# A nanobody against ribonuclease VapC, one replacement at a time

The starting design is a nanobody that rests all three of its binding loops, CDR1, CDR2 and CDR3, on ribonuclease VapC from Actinomycetota. The structures and binding effects described here are inferred by computation, and none has been measured.

Target sequence: MIRYLVDSSLWIPILRGDADVKQRLSMLANAPASFVTCGPVQAELAAGRNERNSRAIDAIVRGLPSLALPSADSFIHAGELFAQARAARTPVRGIMDCLTALIAGAHRDVILIHRDKDFDSLGALHDFGAESWR

Starting nanobody: QVQLQESGGGLVQPGGSLRLSCTASESSFTIYKMGWYRQISGKERELVARIGWFSGSTDYSDSVKGRFTITRDNTKNTVYLQMNSLKRGDTAVYYCNAKGIGESGRENIWGQGTQVTVSS

Computed backbone of the complex, before any changes:
């Protein structure tokens, strides 16, 4: 059974009414799968909270199982992964994506779905399940 | 254990077309992504095209965009690569790839490869 970790790069378009992303996500209901979240995604969504989207954000942030960081050392590992991406000349925009990739990689049945090319760059450096929707 | 069976390679003239097929055998392996990679002689294996098995989302290398099309048939466990407007630079061994979740977690399965040769 697959656990799909949905990145904020897909949630944000859905919250803004992107029917194509929403429809594609609904096609996964036909898969042997469930949906999960994690701290970095929750933080990014909470940072975008306003009066109009507050209920929808709460449903995601509090309504989905949240995957934890593998250990306290994960913050150091995220910094190292960020630096590795820069050294490989594929820099990523922030450490939050590195944390998300580390969380995804800690679970054998988790597939990160996203529309953010930073995860494509990180996929060359860290082993995690991913599917790009770009 | 999952096996990938590729077909459709061969010799074709520049500007011609070929259609590759790759079928995944059975059963306990839940495929979530399939695609095609190629190895041009003297180079490392590179992505050609891949498709999300359930989502239908596609991704192409820049060198094949507009010329190649990946599709899937979930009922037959088969992925197809339609290759049009072939150039001599497309000559390579083409490998089918399947990513899935088996009993040991995420697995990455490769076919044996099929030769595509573009030559007059």
């Amino acid at each position: 059974m697959i656990r799909y970790l949905v990145d904020s790069s897909l949630w944000i378009p859905i919250l803004r009414g992107d029917a194509d992303v929403k429809q594609r996500l609904s096609m996964l209901a036909n898969a042997p799968a469930s949906f999960v979240t994690c701290g970095p995604v929750q933080a990014e969504l909470a940072a975008g909270r306003n009066e109009r989207n507050s209920r929808a954000i709460d449903a995601i942030v509090r309504g989905l199982p949240s995957l934890a960081l593998p250990s306290a050392d994960s913050f150091i590992h995220a910094g190292e992964l960020f630096a590795q991406a820069r050294a490989a000349r594929t820099p990523v925009r922030g450490i939050m994506d590195c944390l998300t990739a580390l969380i995804a990689g800690a679970h054998r049945d988790v597939i990160l779905i996203h529309r953010d090319k930073d995860f494509d760059s990180l996929g060359a450096l860290h082993d995690f399940g991913a599917e790009s929707w770009r | 254990q999952v096996q990938l069976q590729e077909s459709g390679g061969g010799l074709v003239q520049p500007g011609g077309s070929l259609r590759l097929s790759c079928t995944a055998s059975e059963s306990s392996f839940t495929i979530y992504k399939m695609g095609w990679y190629r190895q041009i002689s003297g180079k490392e294996r590179e992505l050609v095209a891949r498709i999300g098995w359930f989502s239908g989302s596609t991704d192409y290398s820049d060198s094949v965009k507009g010329r190649f099309t990946i599709t899937r048939d979930n009922t037959k466990n088969t992925v197809y690569l339609q290759m049009n407007s072939l150039k001599r630079g497309d000559t390579a061994v083409y490998y089918c790839n399947a990513k899935g979740i088996g009993e040991s977690g995420r697995e990455n399965i490769w076919g044996q490869g099929t030769q595509v040769t573009v030559s007059s």

Residues are numbered sequentially along each chain, without an antibody numbering scheme.

In CDR1, Thr30 lies against target Ile2 and Tyr32 against target Ile111, while Lys33 hydrogen-bonds to the backbone of target Ala130. In CDR2, Phe54 covers target Ala31 and Pro32, and Ser55 and Ser57 meet target Arg24 and Trp133. In CDR3, Ile101 touches target Ile2, Asp109 and Ile111, the Ser104 backbone hydrogen-bonds to target Arg108, and Arg106 pairs with target Asp127.

Each mutant is made from and compared with the template, meaning the best design so far.

## CDR2 and the neighboring loops

What happens when S55Q puts a longer polar side chain in CDR2? Predicted binding is much weaker. Ser55 fits against target Arg24 and Trp133 and hydrogen-bonds to Glu131, whereas the mutant cannot be placed reliably on the target. Glutamine can also form hydrogen bonds, so its extra length is the more plausible problem.

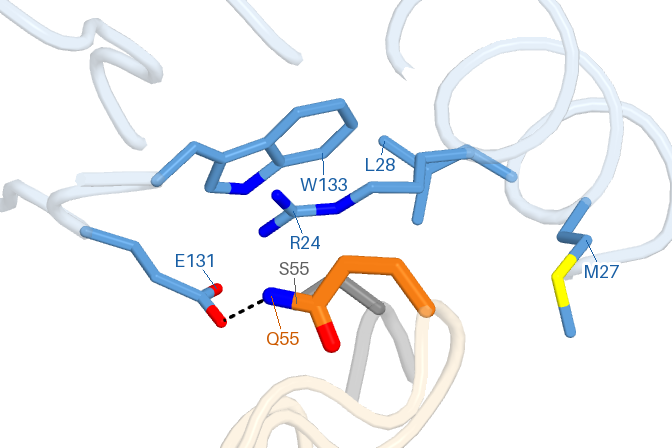
S55Q is shown with the old side chain in gray, the new one in orange, and target residues including Arg24, Glu131 and Trp133 in blue. Only one of the repeated predictions is pictured each time, with dashes for its possible hydrogen bonds; the text counts only contacts that most of the models share.

How does Y32I, which trades a CDR1 ring for a branched hydrocarbon, fare? By the model, this mutant is far less likely to bind. Tyr32 leans on Ile111 in a target strand, but with isoleucine no dependable arrangement emerges. Hydrophobic character alone apparently cannot substitute for tyrosine's flat ring and polar tip.

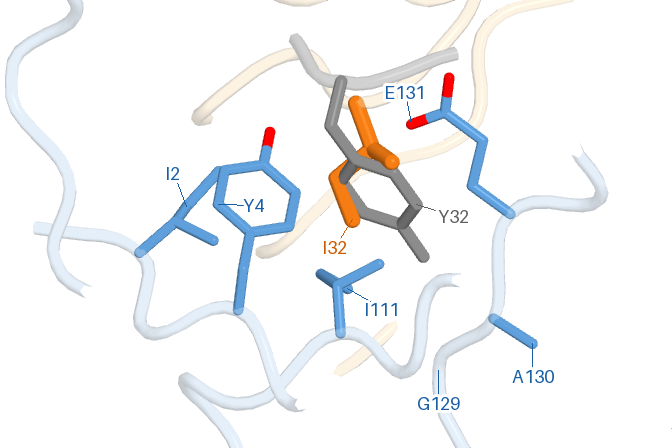
Y32I is shown near target Ile2, Tyr4, Ile111 and Glu131.

What does an aromatic ring in CDR2 do in S55F? It is predicted to diminish binding sharply. Phenylalanine lacks the hydroxyl that serine can offer target Glu131, and the complex becomes uncertain. Since polar glutamine and nonpolar phenylalanine both fare poorly, the site probably has room only for something small.

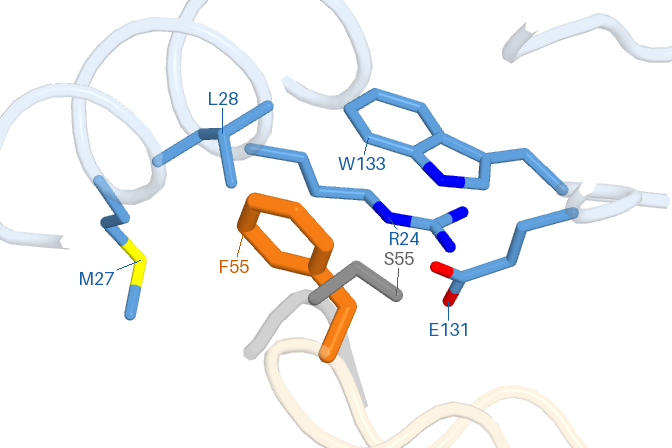
S55F appears beside target Arg24, Glu131 and Trp133.

Suppose R106I exchanges a positive charge in CDR3 for a shorter, nonpolar group: what follows? Modelled binding is far weaker. Arg106 forms a salt bridge with target Asp127, hydrogen-bonds to the His107 backbone and lies along Ile111, Phe128 and Gly129. The mutant has no trustworthy placement, perhaps because isoleucine supplies neither the reach nor the polar end for those interactions.

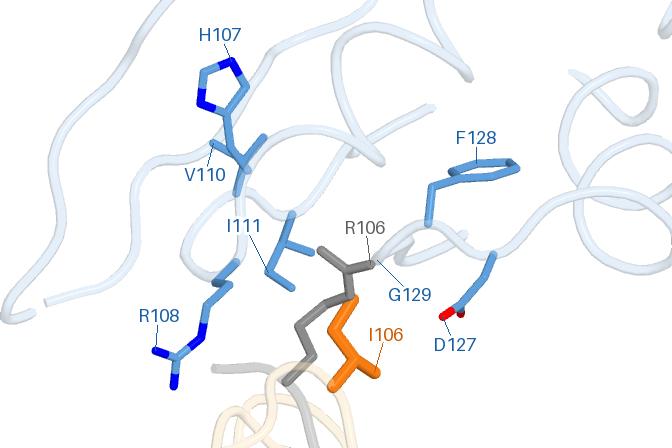
R106I is drawn with target His107, Ile111, Asp127 and Phe128.

What is the effect of adding a methyl group to CDR2 with G52A? The replacement is predicted to diminish binding greatly. Gly52 only grazes target Glu131, and the mutant's position is unresolved, so contacts do not explain the result. Glycine may permit a backbone shape or a close fit that alanine cannot match.

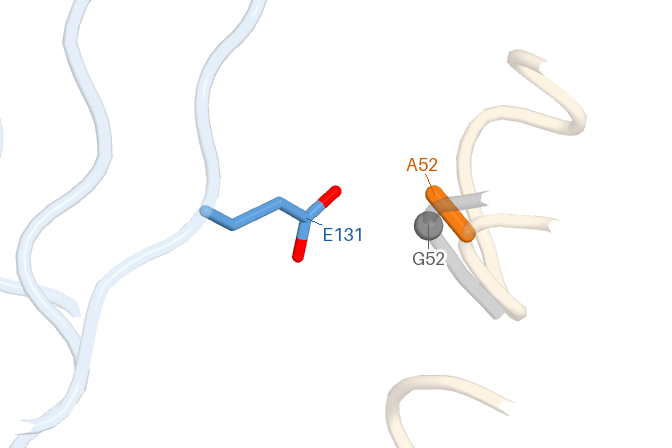
G52A is shown next to target Glu131.

How does CDR2 respond to F54R, a change from aromatic to positively charged? The model makes this mutant much less likely to bind. Phe54 rests on Ala31 and Pro32 in a target loop, and with arginine no convincing complex forms. Those nonpolar side chains presumably offer little compensation for drawing a charge out of water.

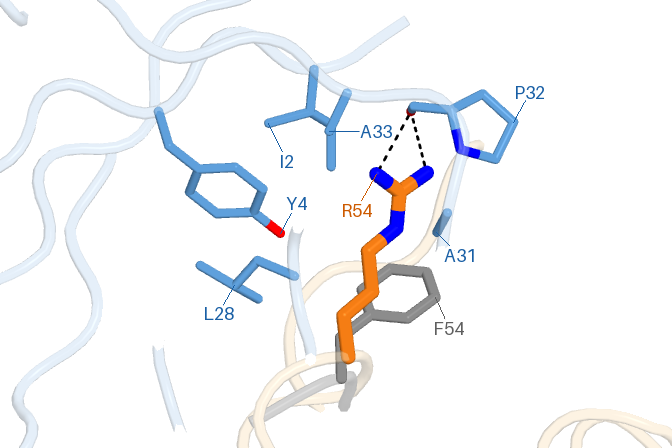
F54R appears with target Leu28, Ala31 and Pro32.

And what of F54W, with a larger ring system at the same position? Predicted binding is much stronger, and this mutant becomes the template. Trp54 keeps the contacts with target Ala31 and Pro32 and extends to Asn30 at the end of the adjoining helix. Its broad face probably covers this patch more fully, enough to outweigh binder Ile101 losing touch with target Ile2 and Ile111.

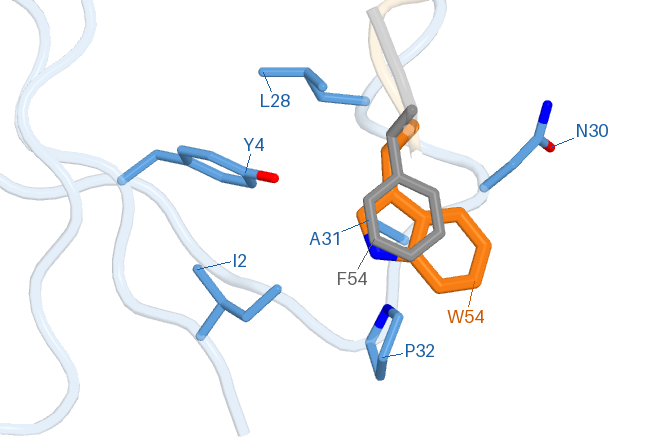
F54W is shown against target Asn30, Ala31 and Pro32.

## The CDR1 and CDR3 side

With Trp54 carried forward, what does Y32K do in CDR1? It leaves the nanobody far less likely to bind, by the model. The ring that lay on target Ile111 gives way to a flexible, charged chain, and no reliable binding geometry is found. As with isoleucine, losing tyrosine's shape is a plausible cause.

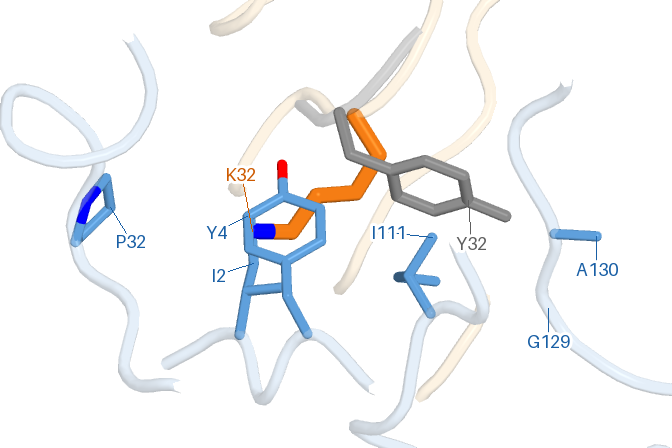
The Y32K mutant is laid onto the earlier design's pose, near target Ile2, Tyr4 and Ile111.

What comes of enlarging the neighboring CDR1 residue through I31F? Computed binding is much weaker. Binder Ile31 only brushes target Ile2, but Phe31 lies against target Ala56, Ala59 and Ile60, with the nanobody docked differently. These contacts belong to another arrangement, so they cannot be read as additions to the original interface.

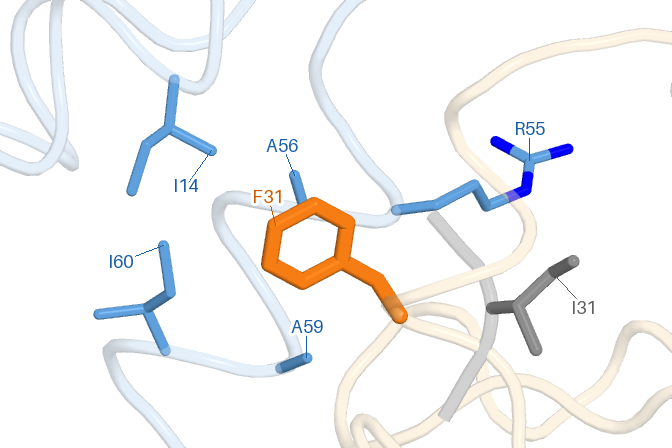
I31F is shown near target Ala56, Ala59 and Ile60, with the old binder laid onto the new pose.

How does T30Q, which brings a longer amide side chain to CDR1, compare with the template? It is predicted to diminish binding. Thr30 simply touches target Ile2, while Gln30 also reaches Met1 and hydrogen-bonds to the backbones of Ile2 and Pro32. Elsewhere, binder Lys33, Trp54 and Ile101 gain contacts with target Glu131, Leu28 and Ile2, respectively. However, Trp54 leaves target Asn30 and Ser55 no longer nestles against target Arg24, suggesting that the fit of CDR2 matters more than these gains.

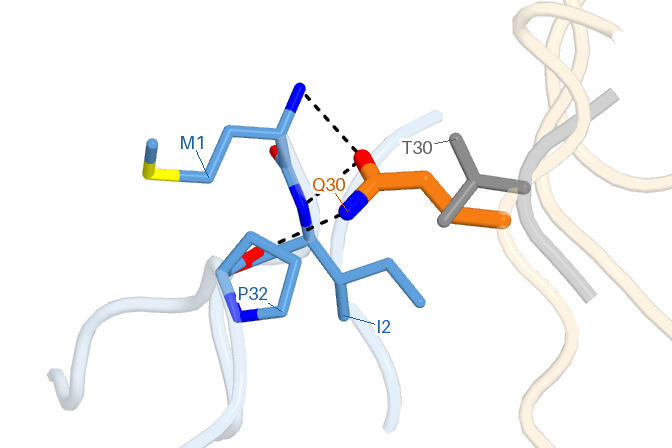
T30Q appears beside target Met1, Ile2 and Pro32.

What happens when S104E adds a negative charge to CDR3? Predicted binding is weaker. In this template Ser104 makes only glancing contact with target Arg108. Glu104 hydrogen-bonds to that arginine through its own backbone, and binder Ser57 gains a bond to the target Ser132 backbone. These contacts do not account for the decline, though the new charge notably finds no salt bridge.

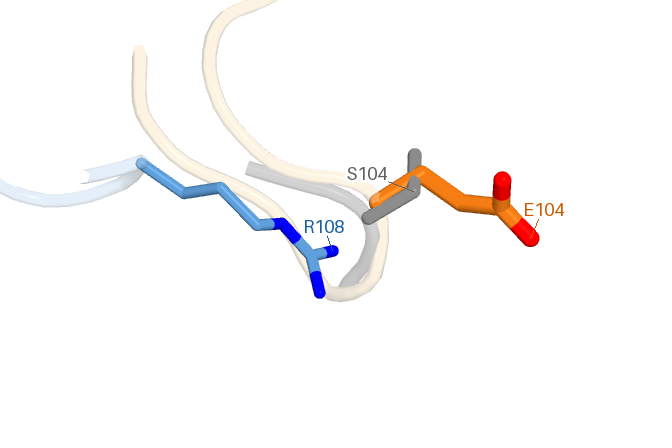
S104E is drawn with target Arg108.

Where does Y32D, a short acid in CDR1, leave the design? The model rates it less likely to bind. Asp32 still touches target Ile111 but sits close to the like charge of Glu131, and binder Arg106 loses its own contact with Ile111. Repulsion may contribute, although the declines with nonpolar, positive and negative replacements point to a preference for tyrosine itself.

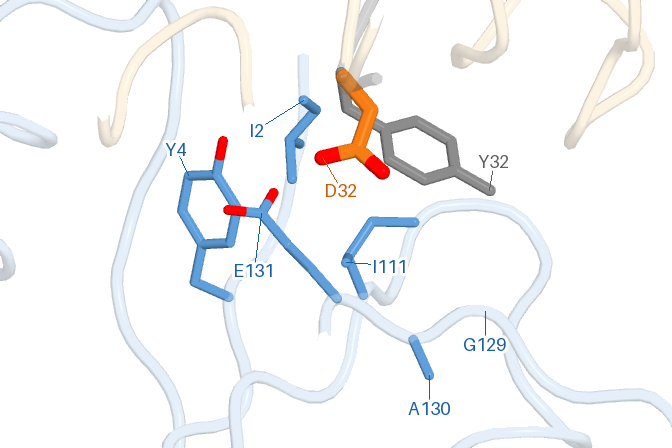
Y32D is shown near target Tyr4, Ile111 and Glu131.

What about T30R, which gives CDR1 a long, positive side chain? Binding is predicted to be far weaker. Arg30 keeps the contact with target Ile2, reaches Ile111, hydrogen-bonds to Tyr4 and forms a salt bridge with Glu131, but the nanobody shifts. Its Tyr32 moves from target Ile111 to Asp127, Phe128 and Gly129, its Lys33 loses the bond to target Ala130, and its Trp54 leaves target Asn30. Both long replacements at position 30 seem to gain local contacts at the expense of the wider fit.

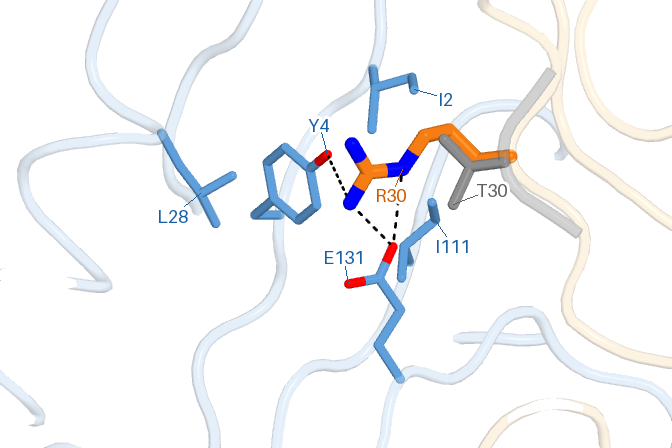
T30R is shown with target Ile2, Tyr4, Ile111 and Glu131, the old binder laid onto the new pose.

## The CDR2 and CDR3 contact surfaces

What does S57F do by exchanging a small polar CDR2 residue for an aromatic one? It is predicted to boost binding, and the template now carries both F54W and S57F. Like serine, Phe57 touches target Arg24 and Trp133, but it also reaches the terminal Arg134, and the backbone of binder Gly56 gains a hydrogen bond to Arg24. A ring can lie well against tryptophan and the flat ends of arginines, which may help seat the loop.

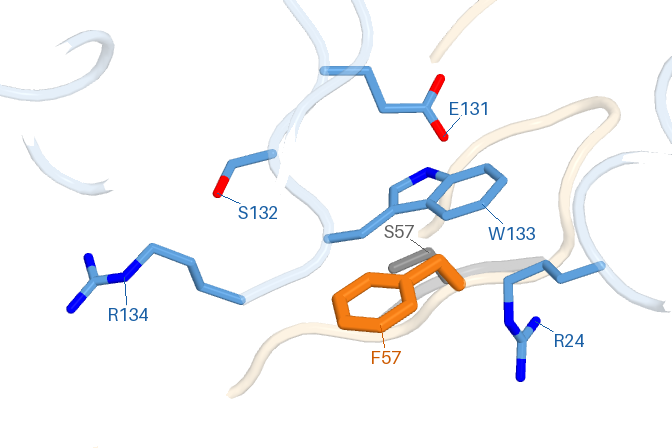
S57F appears among target Arg24, Trp133 and Arg134.

How does this template respond to I101P in CDR3? The mutant is far less likely to bind, according to the model. Pro101 touches target Asp109 as isoleucine does, yet binder Ser55 loses its packing with target Arg24, and binder Arg106 with target Ile111. Proline restricts the backbone and removes its amide hydrogen, so an altered loop may disturb distant contacts.

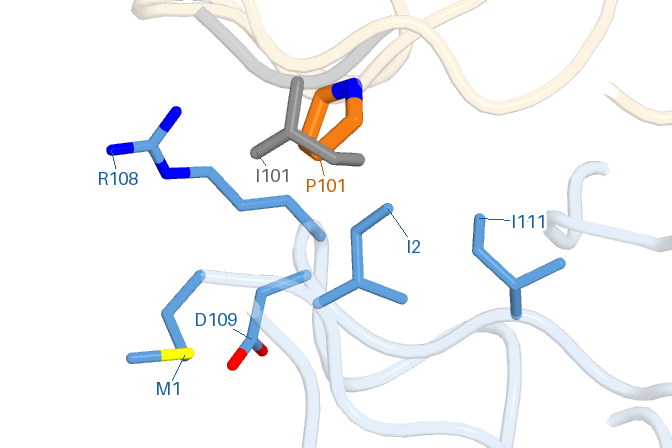
I101P is drawn with target Ile2, Arg108, Asp109 and Ile111.

What follows when W54M puts a flexible, nonpolar chain in CDR2? Predicted binding becomes much weaker. Met54 keeps target Ala31 but trades Asn30 and Pro32 for Ile2 and Tyr4. Binder Ile101 gains contact with target Ile2, while binder Arg106 loses target Ile111. Taken with the phenylalanine and arginine results, this suggests that the patch favors a broad aromatic face over a flexible chain.

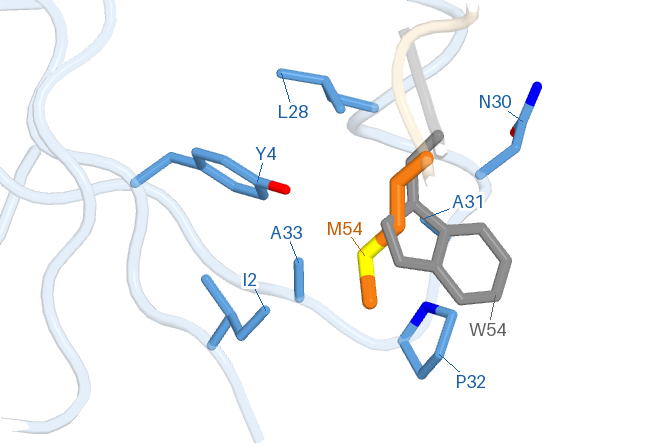
W54M is shown near target Ile2, Tyr4, Asn30, Ala31 and Pro32.

How does F57N, a small amide in place of a CDR2 ring, turn out? It is predicted to diminish binding substantially. Asn57 stays against target Arg24 and Trp133 and hydrogen-bonds to Arg24 and the Ser132 backbone, much as the starting serine does. But it no longer reaches Arg134, and the backbones of binder Ser55 and Gly56 lose their bonds to Arg24. The ring may therefore help both by covering surface and by holding that arginine against the loop.

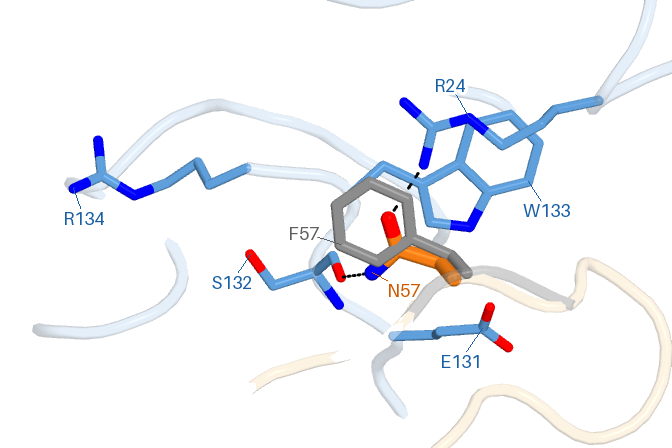
F57N appears with target Arg24, Ser132, Trp133 and Arg134.

## The whole interface

The best design overall carries F54W and S57F. Its predicted binding is much stronger than that of the starting nanobody, and its interface is modelled with confidence.

Final nanobody: QVQLQESGGGLVQPGGSLRLSCTASESSFTIYKMGWYRQISGKERELVARIGWWSGFTDYSDSVKGRFTITRDNTKNTVYLQMNSLKRGDTAVYYCNAKGIGESGRENIWGQGTQVTVSS

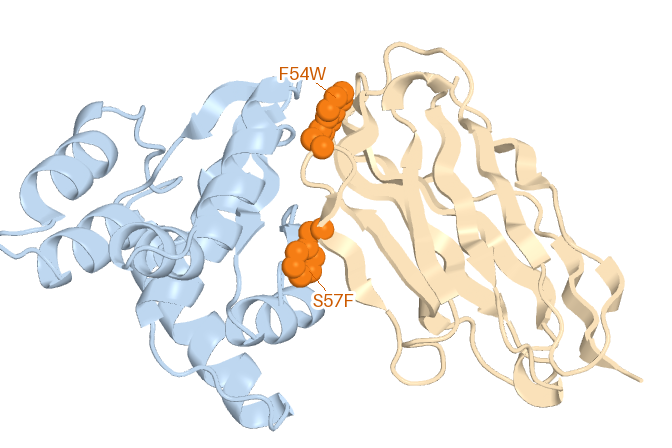
The final complex shows the target in pale blue and the binder in pale orange, with the F54W and S57F side chains as orange spheres.

Against this target, the predictions favor a CDR2 that combines aromatic rings with small residues. Tryptophan at position 54 covers target Asn30, Ala31 and Pro32, and phenylalanine at 57 meets target Arg24, Trp133 and Arg134. Glycine is preferred at 52 and serine at 55, where it hydrogen-bonds to target Glu131, while the backbones of Ser55 and Gly56 hold target Arg24.

In CDR1, they favor compact Thr30 on target Ile2 and aromatic Tyr32 on target Ile111, with Lys33 bonded to the target Ala130 backbone. In CDR3, they favor keeping Ile101 beside target Asp109 and the long, positive Arg106 paired with target Asp127. The backbone of binder Glu103 also bonds to target Arg108.

The predictions argue against added bulk at binder positions 30, 31, 52 and 55, and against removing the rings at 32, 54 and 57. They also disfavor proline at 101, glutamate at 104 and a short nonpolar residue at 106. A new hydrogen bond or salt bridge is not enough by itself: the favored replacements extend aromatic contact over patches the binder already touches.